Interviewer: The target is a beta-galactosidase C-terminal domain-containing protein from Bacilli, possibly just one domain of it: MIQIRQQEQAFSPYAEQEIVDFGEKVFALKRVNKQTNDTVYFAVNVDINAVTVNLDIHGTNLLTNKKVENTVTLAPYEFIWAKI

The starting binder is an antibody Fv: VH: QVQLQQSGAELARPGASVKLSCKASGYGFAFHFLSWVKQRTGQGLEWIGENFAAIGLTYHNEKFRGKATLTADKSSSTAYVQLSSLTSEDSAVYFCARYYYRRGLDYWGQGTLVTVSA VL: DVLMTQTPLSLPVSLGDQASISCRSSQSLPSSNTFITREWYLQKPGQSPKLLIYKTSNRASGVPDRFSGSGSGTDFTLKISRVEAEDLGVYYCFQREFGRSTFGGGTKLEIK

This is the structural model for those sequences.
Amino acid sequence: MIQIRQQEQAFSPYAEQEIVDFGEKVFALKRVNKQTNDTVYFAVNVDINAVTVNLDIHGTNLLTNKKVENTVTLAPYEFIWAKI
Amino acid sequence: QVQLQQSGAELARPGASVKLSCKASGYGFAFHFLSWVKQRTGQGLEWIGENFAAIGLTYHNEKFRGKATLTADKSSSTAYVQLSSLTSEDSAVYFCARYYYRRGLDYWGQGTLVTVSA
Amino acid sequence: DVLMTQTPLSLPVSLGDQASISCRSSQSLPSSNTFITREWYLQKPGQSPKLLIYKTSNRASGVPDRFSGSGSGTDFTLKISRVEAEDLGVYYCFQREFGRSTFGGGTKLEIK
């Protein structure tokens, strides 16, 4: 659920964030939880066409609890939260 | 068709607060930054800040921290800026604009005039 | 904080002239420039600003090819090859950095 990431977990425990370059069509950022050392990626396709990105990570989709592999295809305006 | 419709002019007294709105249509509101820009009469543009509603991410120009509070309502596709502790320095036109990632502020609202007078 | 110095403040021209407007950022672009972009906007009297150029040199949709942008490092420039009446107004440069975006002071393009 997107709301579990909105205010407290996405911003309160993290001291820093970094914009990640997945090209012109995907807005992405990376955050590190200082308390747990967990790393979370947020990525969203801002284009009207589907886009496939190489995340170069292995982790877990926080919304579905399914494995996230090296690549992901995002439908228009589809987003992902991935924990590694 | 992308449109940004801003609320009507505000007349306020010093020390009051006002909340301006910017209703978006024609695009995925929550998944683009929505920026706010101030322009005093006869003066240039000042970037106030922006909000990315899908994740509640807000950036502010440090000059406006404590003066301007940016919020958004995803269900109504509406962005807000609240201006607190108004002074004559806050009298200006306030624009909202959509930031299209790596393309710029490509659609602008019509602006809202705020007048602060005793 | 980034300071954007835009010159000139006023640029009187005759129609058909070439015009050139400069902008200087107080900070150099970091090694990764994909997240810092530079844009130009035109505002006519009584209107909202309109995007002309993004990412230093790319024309926005519907912008005539007489407008061109260039730049590197701390400096970037907007050129108009032949000024037309519809080009008159105030031009603003803009540097976008997530969390720290800044407009230049503006250049009024006007008839001599």
């Amino acid at each position: 659920m997107i709301q579990i990431r909105q205010q407290e977990q996405a911003f309160s425990p993290y001291a820093e964030q970094e914009i990640v370059d997945f090209g012109e069509k995907v807005f992405a950022l990376k955050r590190v939880n200082k308390q747990t050392n967990d790393t979370v990626y947020f990525a969203v396709n801002v284009d009207i066409n589907a886009v496939t990105v190489n995340l170069d990570i292995h982790g877990t989709n926080l919304l579905t609890n399914k494995k996230v592999e090296n690549t992901v295809t995002l439908a228009p305006y589809e987003f992902i939260w991935a924990k590694i | 068709q992308v449109q940004l419709q801003q609320s009507g002019a505000e007349l306020a007294r010093p020390g009051a607060s006002v909340k301006l709105s910017c209703k978006a249509s024609g695009y995925g509101f929550a998944f683009h930054f929505l920026s706010w820009v101030k322009q005093r009469t006869g003066q240039g543009l000042e970037w106030i800040g922006e909000n990315f509603a899908a994740i509640g991410l807000t950036y502010h120009n440090e000059k406006f921290r404590g003066k301007a509070t940016l919020t958004a309502d995803k269900s109504s596709s509406t962005a807000y800026v609240q201006l607190s502790s108004l002074t004559s320095e806050d009298s200006a036109v306030y624009f909202c604009a959509r930031y299209y990632y790596r393309r710029g502020l490509d659609y602008w609202g019509q602006g809202t005039l705020v007048t602060v007078s005793a | 904080d980034v300071l954007m110095t835009q010159t000139p403040l006023s640029l009187p021209v005759s129609l058909g002239d070439q015009a050139s407007i400069s902008c200087r950022s107080s900070q150099s672009l970091p090694s990764s420039n994909t997240f810092i972009t530079r844009e130009w906007y035109l505002q006519k009297p009584g209107q909202s600003p309109k995007l002309l150029i993004y990412k230093t040199s790319n024309r926005a949709s519907g912008v005539p090819d007489r407008f061109s942008g260039s730049g590197s490092g701390t400096d970037f420039t907007l050129k108009i090859s032949r000024v037309e009446a519809e080009d008159l107004g105030v031009y603003y440069c803009f540097q976008r950095e997530f969390g720290r975006s800044t407009f230049g002071g503006g250049t009024k393009l006007e008839i001599k």

What does the site look like?

Designer: Numbering each chain sequentially, the target offers hydrophobic strand residues, including I19, F27, F42, Y77, F79 and W81, beside a loop carrying acidic D21 and E24. Mostly aromatic binder residues cover the former, while heavy R102, heavy R103 and light K55 form salt bridges to the latter. Every structure and binding effect here is computed, not measured.

Interviewer: Call the best design so far the reference. How does heavy L57F rank against it?

Designer: Below it in predicted binding. In CDR-H2, leucine only grazes target Q17, F27, L29 and R31, whereas phenylalanine rests against Q17 and L29. The closer contact does not help, perhaps because a rigid ring is too bulky here.

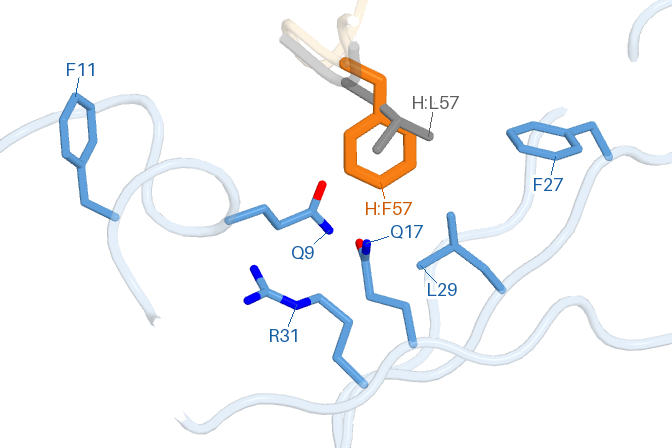
Heavy L57F near target Q17, F27, L29 and R31, with the old side chain gray, the new one orange and the target blue. Only one of the repeated predictions is pictured each time, with dashes for its possible hydrogen bonds; the text counts only contacts that most of the models share.

Interviewer: Does binding drop with light T34R?

Designer: No, it is predicted to hold steady. This CDR-L1 residue trades a hydrogen bond with target D21 for a salt bridge, whose benefit may be offset by the cost of ordering a long side chain. Threonine stays.

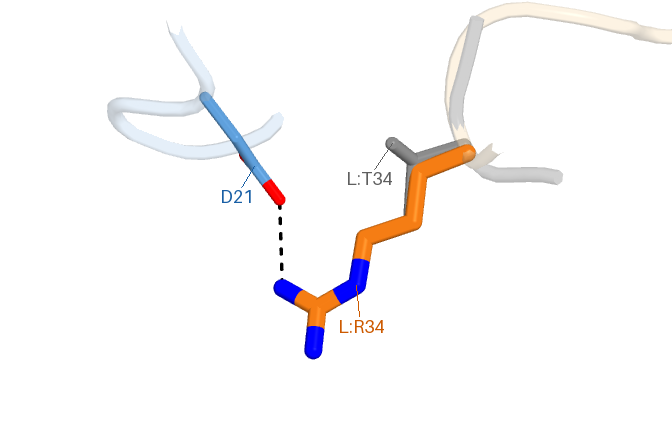
Light T34R beside target D21.

Interviewer: Does light R96Y make the binder stick better?

Designer: Yes, it improves predicted binding and becomes the reference. Neither residue at this CDR-L3 position keeps contact with the target, but heavy H32 gains a hydrogen bond to target Y77. The effect is presumably indirect, perhaps through how the loops sit.

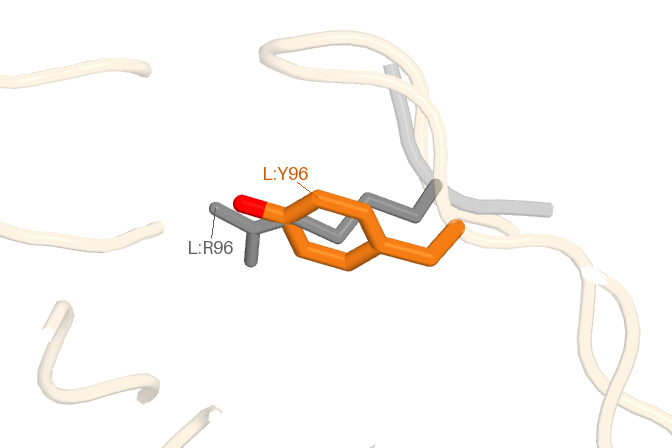
Light R96Y, with no target residue close enough to draw.

Interviewer: Is my colleague right that heavy I55Y binds more poorly?

Designer: Yes, according to the prediction. Isoleucine in CDR-H2 lies against target L29, F42 and W81. Tyrosine keeps L29 and F42, reaches F11 and R31, and makes a backbone hydrogen bond with R5, but leaves W81. Heavy H32 also loses its bond to Y77. The ring may fit this hydrophobic patch less well.

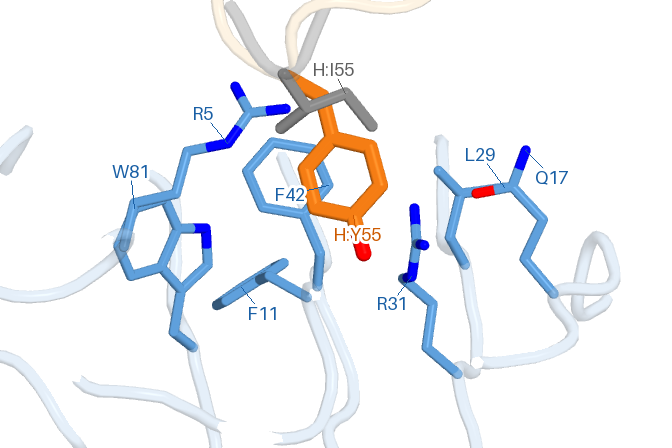
Heavy I55Y among target R5, F11, L29, R31, F42 and W81.

Interviewer: Where does a candidate with heavy Y101H, light T34R and light F35Y rank?

Designer: Far below the reference in the model, with a shifted pose. Heavy H101 still touches target E24 and F27, adds V46 and hydrogen-bonds to the V26 backbone. Light Y35 bonds to the V20 backbone, but both light positions lose D21, and the bond from heavy H32 to Y77 goes. The new hydrogen bonds apparently do not compensate, though no single change can be blamed.

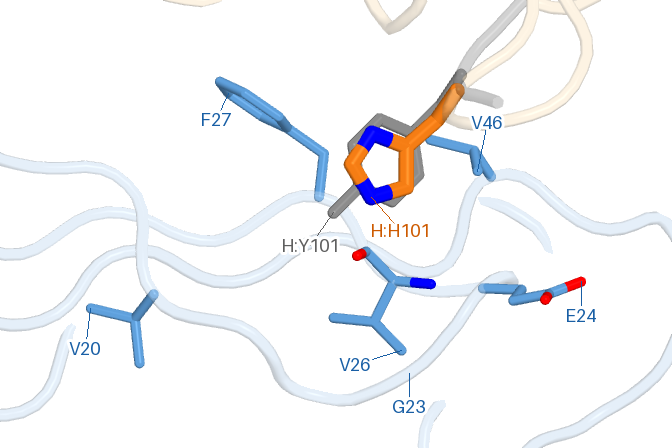
Heavy Y101H near target E24, V26, F27 and V46.

Interviewer: Does heavy A54E weaken binding?

Designer: No, computed binding holds steady, so alanine stays. It just brushes target R5 from CDR-H2, while glutamate lies against F42 and F79, and heavy H32 loses its bond to Y77. Gains and losses may cancel.

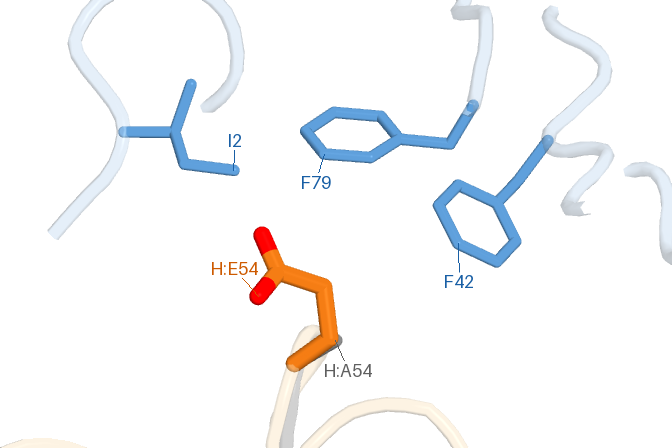
Heavy A54E near target I2, F42 and F79.

Interviewer: Do heavy L57Q, Y101F and R102L together improve binding?

Designer: No, predicted binding is far worse, and no reliable pose emerges. The changes make position 57 polar, remove the hydroxyl from a ring that lies on target E24, V26 and F27, and remove the charge paired with D21. Their effects cannot be separated.

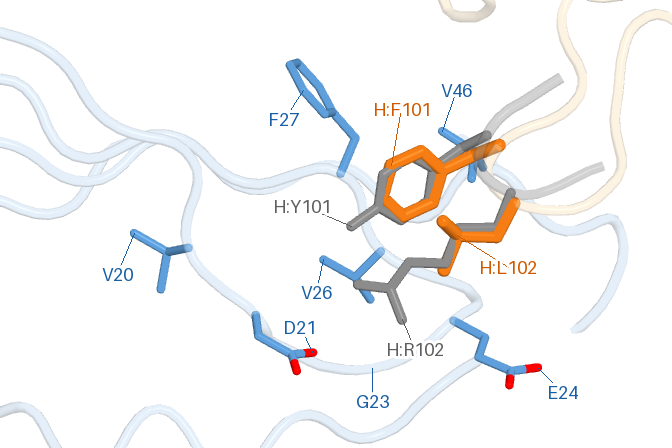
Heavy Y101F and R102L near target D21, E24, V26 and F27.

Interviewer: My colleague expects poorer binding from heavy Y100H and Y101H with light F35Y. Is that so?

Designer: Yes, far poorer in the prediction, with no dependable placement. In the reference, heavy Y100 hydrogen-bonds to the target V46 backbone, heavy Y101 covers V26 and F27, and light F35 covers I19 through D21. Smaller or more polar rings may serve these surfaces badly, but that is an inference about the group.

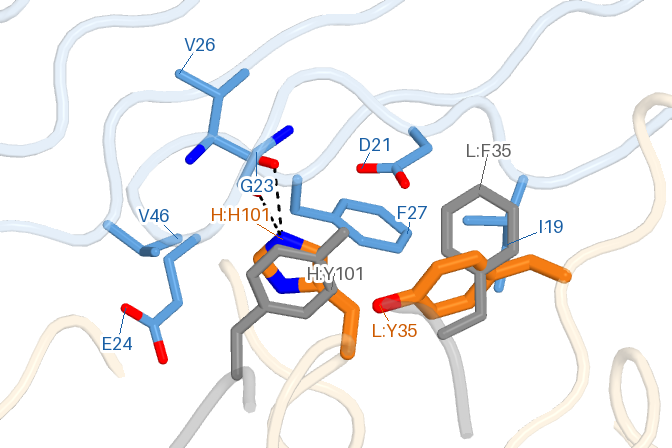
Heavy Y101H and light F35Y near target I19, D21, E24, V26 and F27.

Interviewer: How would you rank heavy I55E and Y100D with light F98W?

Designer: Far below the reference in predicted binding, and the pose is uncertain. One acid replaces the isoleucine on target L29, F42 and W81, another replaces the tyrosine bonded to V46, and a larger ring replaces the one on I19 and F27. Buried charge or crowding could each contribute.

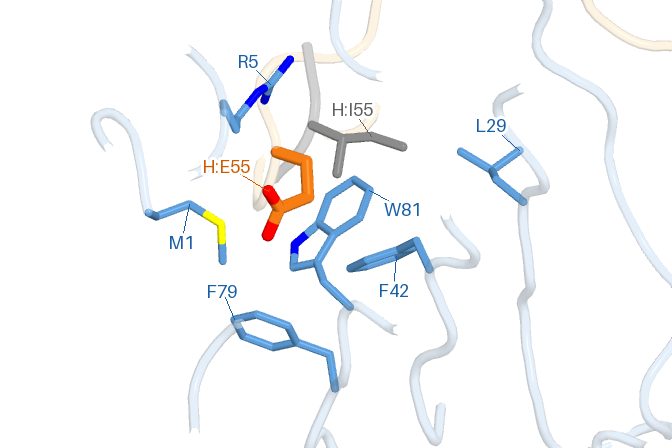
Heavy I55E near target L29, F42, F79 and W81.

Interviewer: Does binding fall with heavy F52L?

Designer: Yes, it is predicted to drop. Phenylalanine in CDR-H2 spans target F27 and F42, while leucine reaches only F27, and the heavy H32 bond to Y77 disappears. The ring seems to be needed to bridge those aromatics.

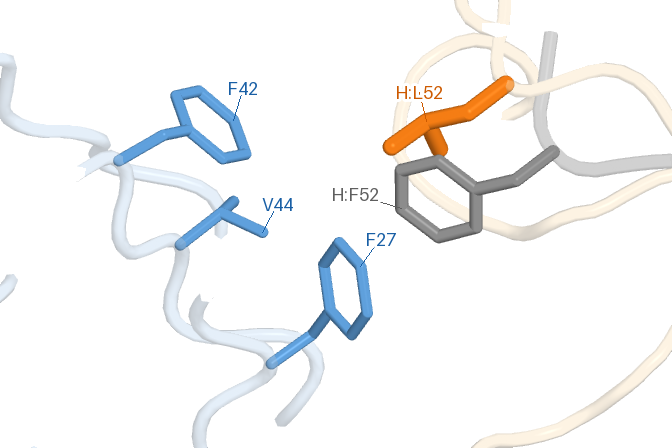
Heavy F52L near target F27, F42 and V44.

Interviewer: Does heavy L57S give a tighter hold?

Designer: No, modelled binding is much worse. Serine loses leucine's light contacts with target Q17, F27 and L29, and the pose moves. That nonpolar bulk may steady the loop more than its contacts suggest.

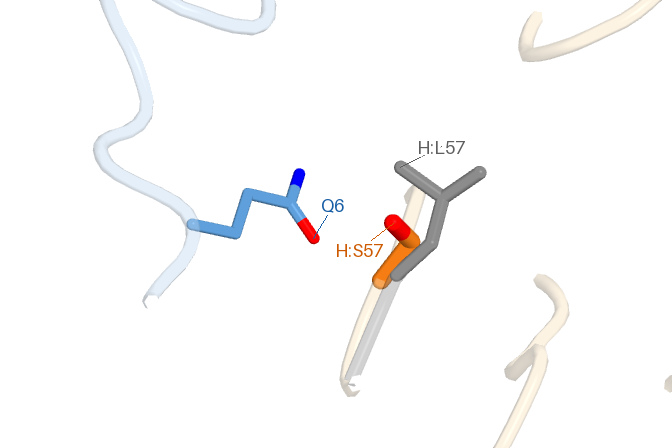
Heavy L57S near target Q6, with the old binder laid onto the new pose.

Interviewer: Is it true that heavy R102Q binds more poorly?

Designer: No, predicted binding is comparable. In CDR-H3, glutamine still lies against target E24 but gives up the D21 salt bridge, and light F35 slips off V20. That bridge therefore seems dispensable, although arginine stays in the reference.

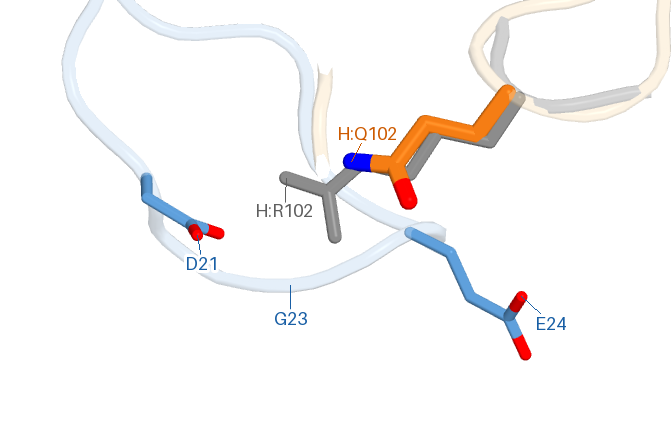
Heavy R102Q near target D21, G23 and E24.

Interviewer: Where does light F98L rank?

Designer: Above the reference in predicted binding, so it takes over, carrying light R96Y along. In CDR-L3, leucine keeps target I19 but lets go of F27, and light T34 loses its hydrogen bond to D21. Those losses do not explain the gain; the smaller side chain may simply seat more easily.

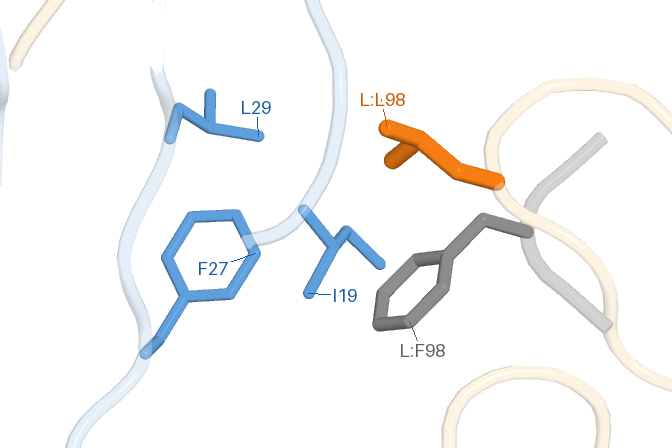
Light F98L near target I19, F27 and L29.

Interviewer: Does heavy I55V lower binding?

Designer: Yes, the predicted drop is large. Valine touches target F42 and W81 just as isoleucine does. Elsewhere, heavy G56 gains a backbone hydrogen bond with R5 and heavy Y59 meets Q17, but heavy G28 and H32 lose their bonds to Y77. The shorter side chain may let the binder settle differently. With tyrosine also faring worse, the fit looks size-sensitive.

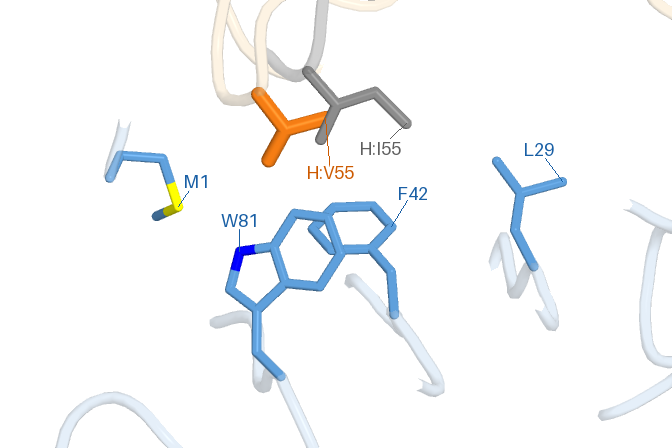
Heavy I55V near target L29, F42 and W81.

Interviewer: Does heavy L57V improve things?

Designer: No, computed binding stays roughly where it was, and leucine remains. Valine skims target Q17 and L29 similarly, and F11 too. Set beside phenylalanine and serine, this suggests a preference for a medium-sized aliphatic residue.

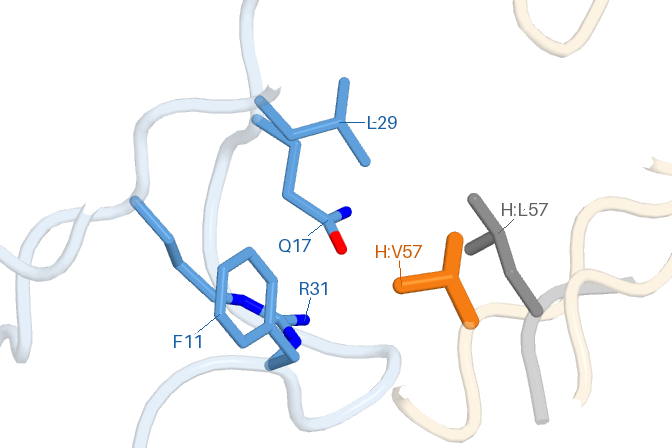
Heavy L57V near target F11, Q17, L29 and R31.

Interviewer: Would my colleague be right to expect weaker binding from heavy Y99W and R102K with light E97V?

Designer: No, this candidate is predicted to bind more strongly and becomes the reference. Heavy K102 forms salt bridges with both target D21 and E24 and hydrogen-bonds to the G23 backbone. Heavy W99 grazes I19 and F27, where tyrosine had no lasting contact, while light 97 stays off the target. Heavy L57 settles onto Q17, light L98 adds Q17 and E18, and light F35 leaves D21. Lysine suits the acidic loop chemically, but the credit belongs to the set.

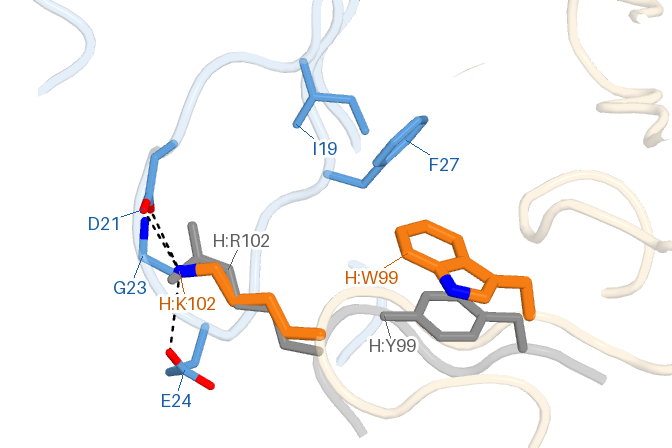
Heavy R102K and Y99W near target I19, D21, G23, E24 and F27.

Interviewer: Which design comes out best overall?

Designer: That one, with heavy Y99W and R102K and light R96Y, E97V and F98L. Its predicted binding is far better than the start's, and its interface is confidently modelled: VH: QVQLQQSGAELARPGASVKLSCKASGYGFAFHFLSWVKQRTGQGLEWIGENFAAIGLTYHNEKFRGKATLTADKSSSTAYVQLSSLTSEDSAVYFCARWYYKRGLDYWGQGTLVTVSA VL: DVLMTQTPLSLPVSLGDQASISCRSSQSLPSSNTFITREWYLQKPGQSPKLLIYKTSNRASGVPDRFSGSGSGTDFTLKISRVEAEDLGVYYCFQYVLGRSTFGGGTKLEIK

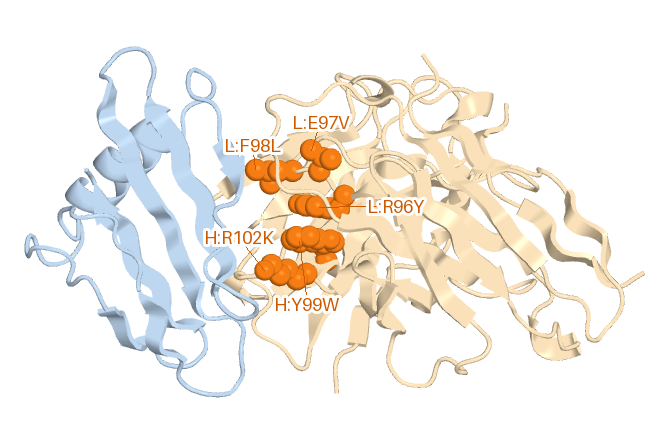
The final complex, with the target pale blue, the binder pale orange and side chains that differ from the start as orange spheres.

Interviewer: What does this target want from a binder?

Designer: The predictions favor well-fitted hydrophobic cover on the strands: phenylalanine at heavy 52 across target F27 and F42, isoleucine at heavy 55 on F42 and W81, leucine or valine at heavy 57, and leucine at light 98 on I19. Tyrosine at light 96 seems to help indirectly.

The best design also keeps heavy F31 and H32 by target Y77, heavy F33 and Y101 on F27, heavy Y100 at the V46 backbone and light F35 on I19, though none is changed alone. Heavy K102, heavy R103 and light K55 meet the acidic loop, yet adding or removing a salt bridge to D21 alone makes little predicted difference.

The predictions argue against aromatic rings at heavy 55 or 57, shrinking heavy 52 or 55, serine at heavy 57, and changing several contact residues to more polar ones at once. They favor fit over simply adding contacts.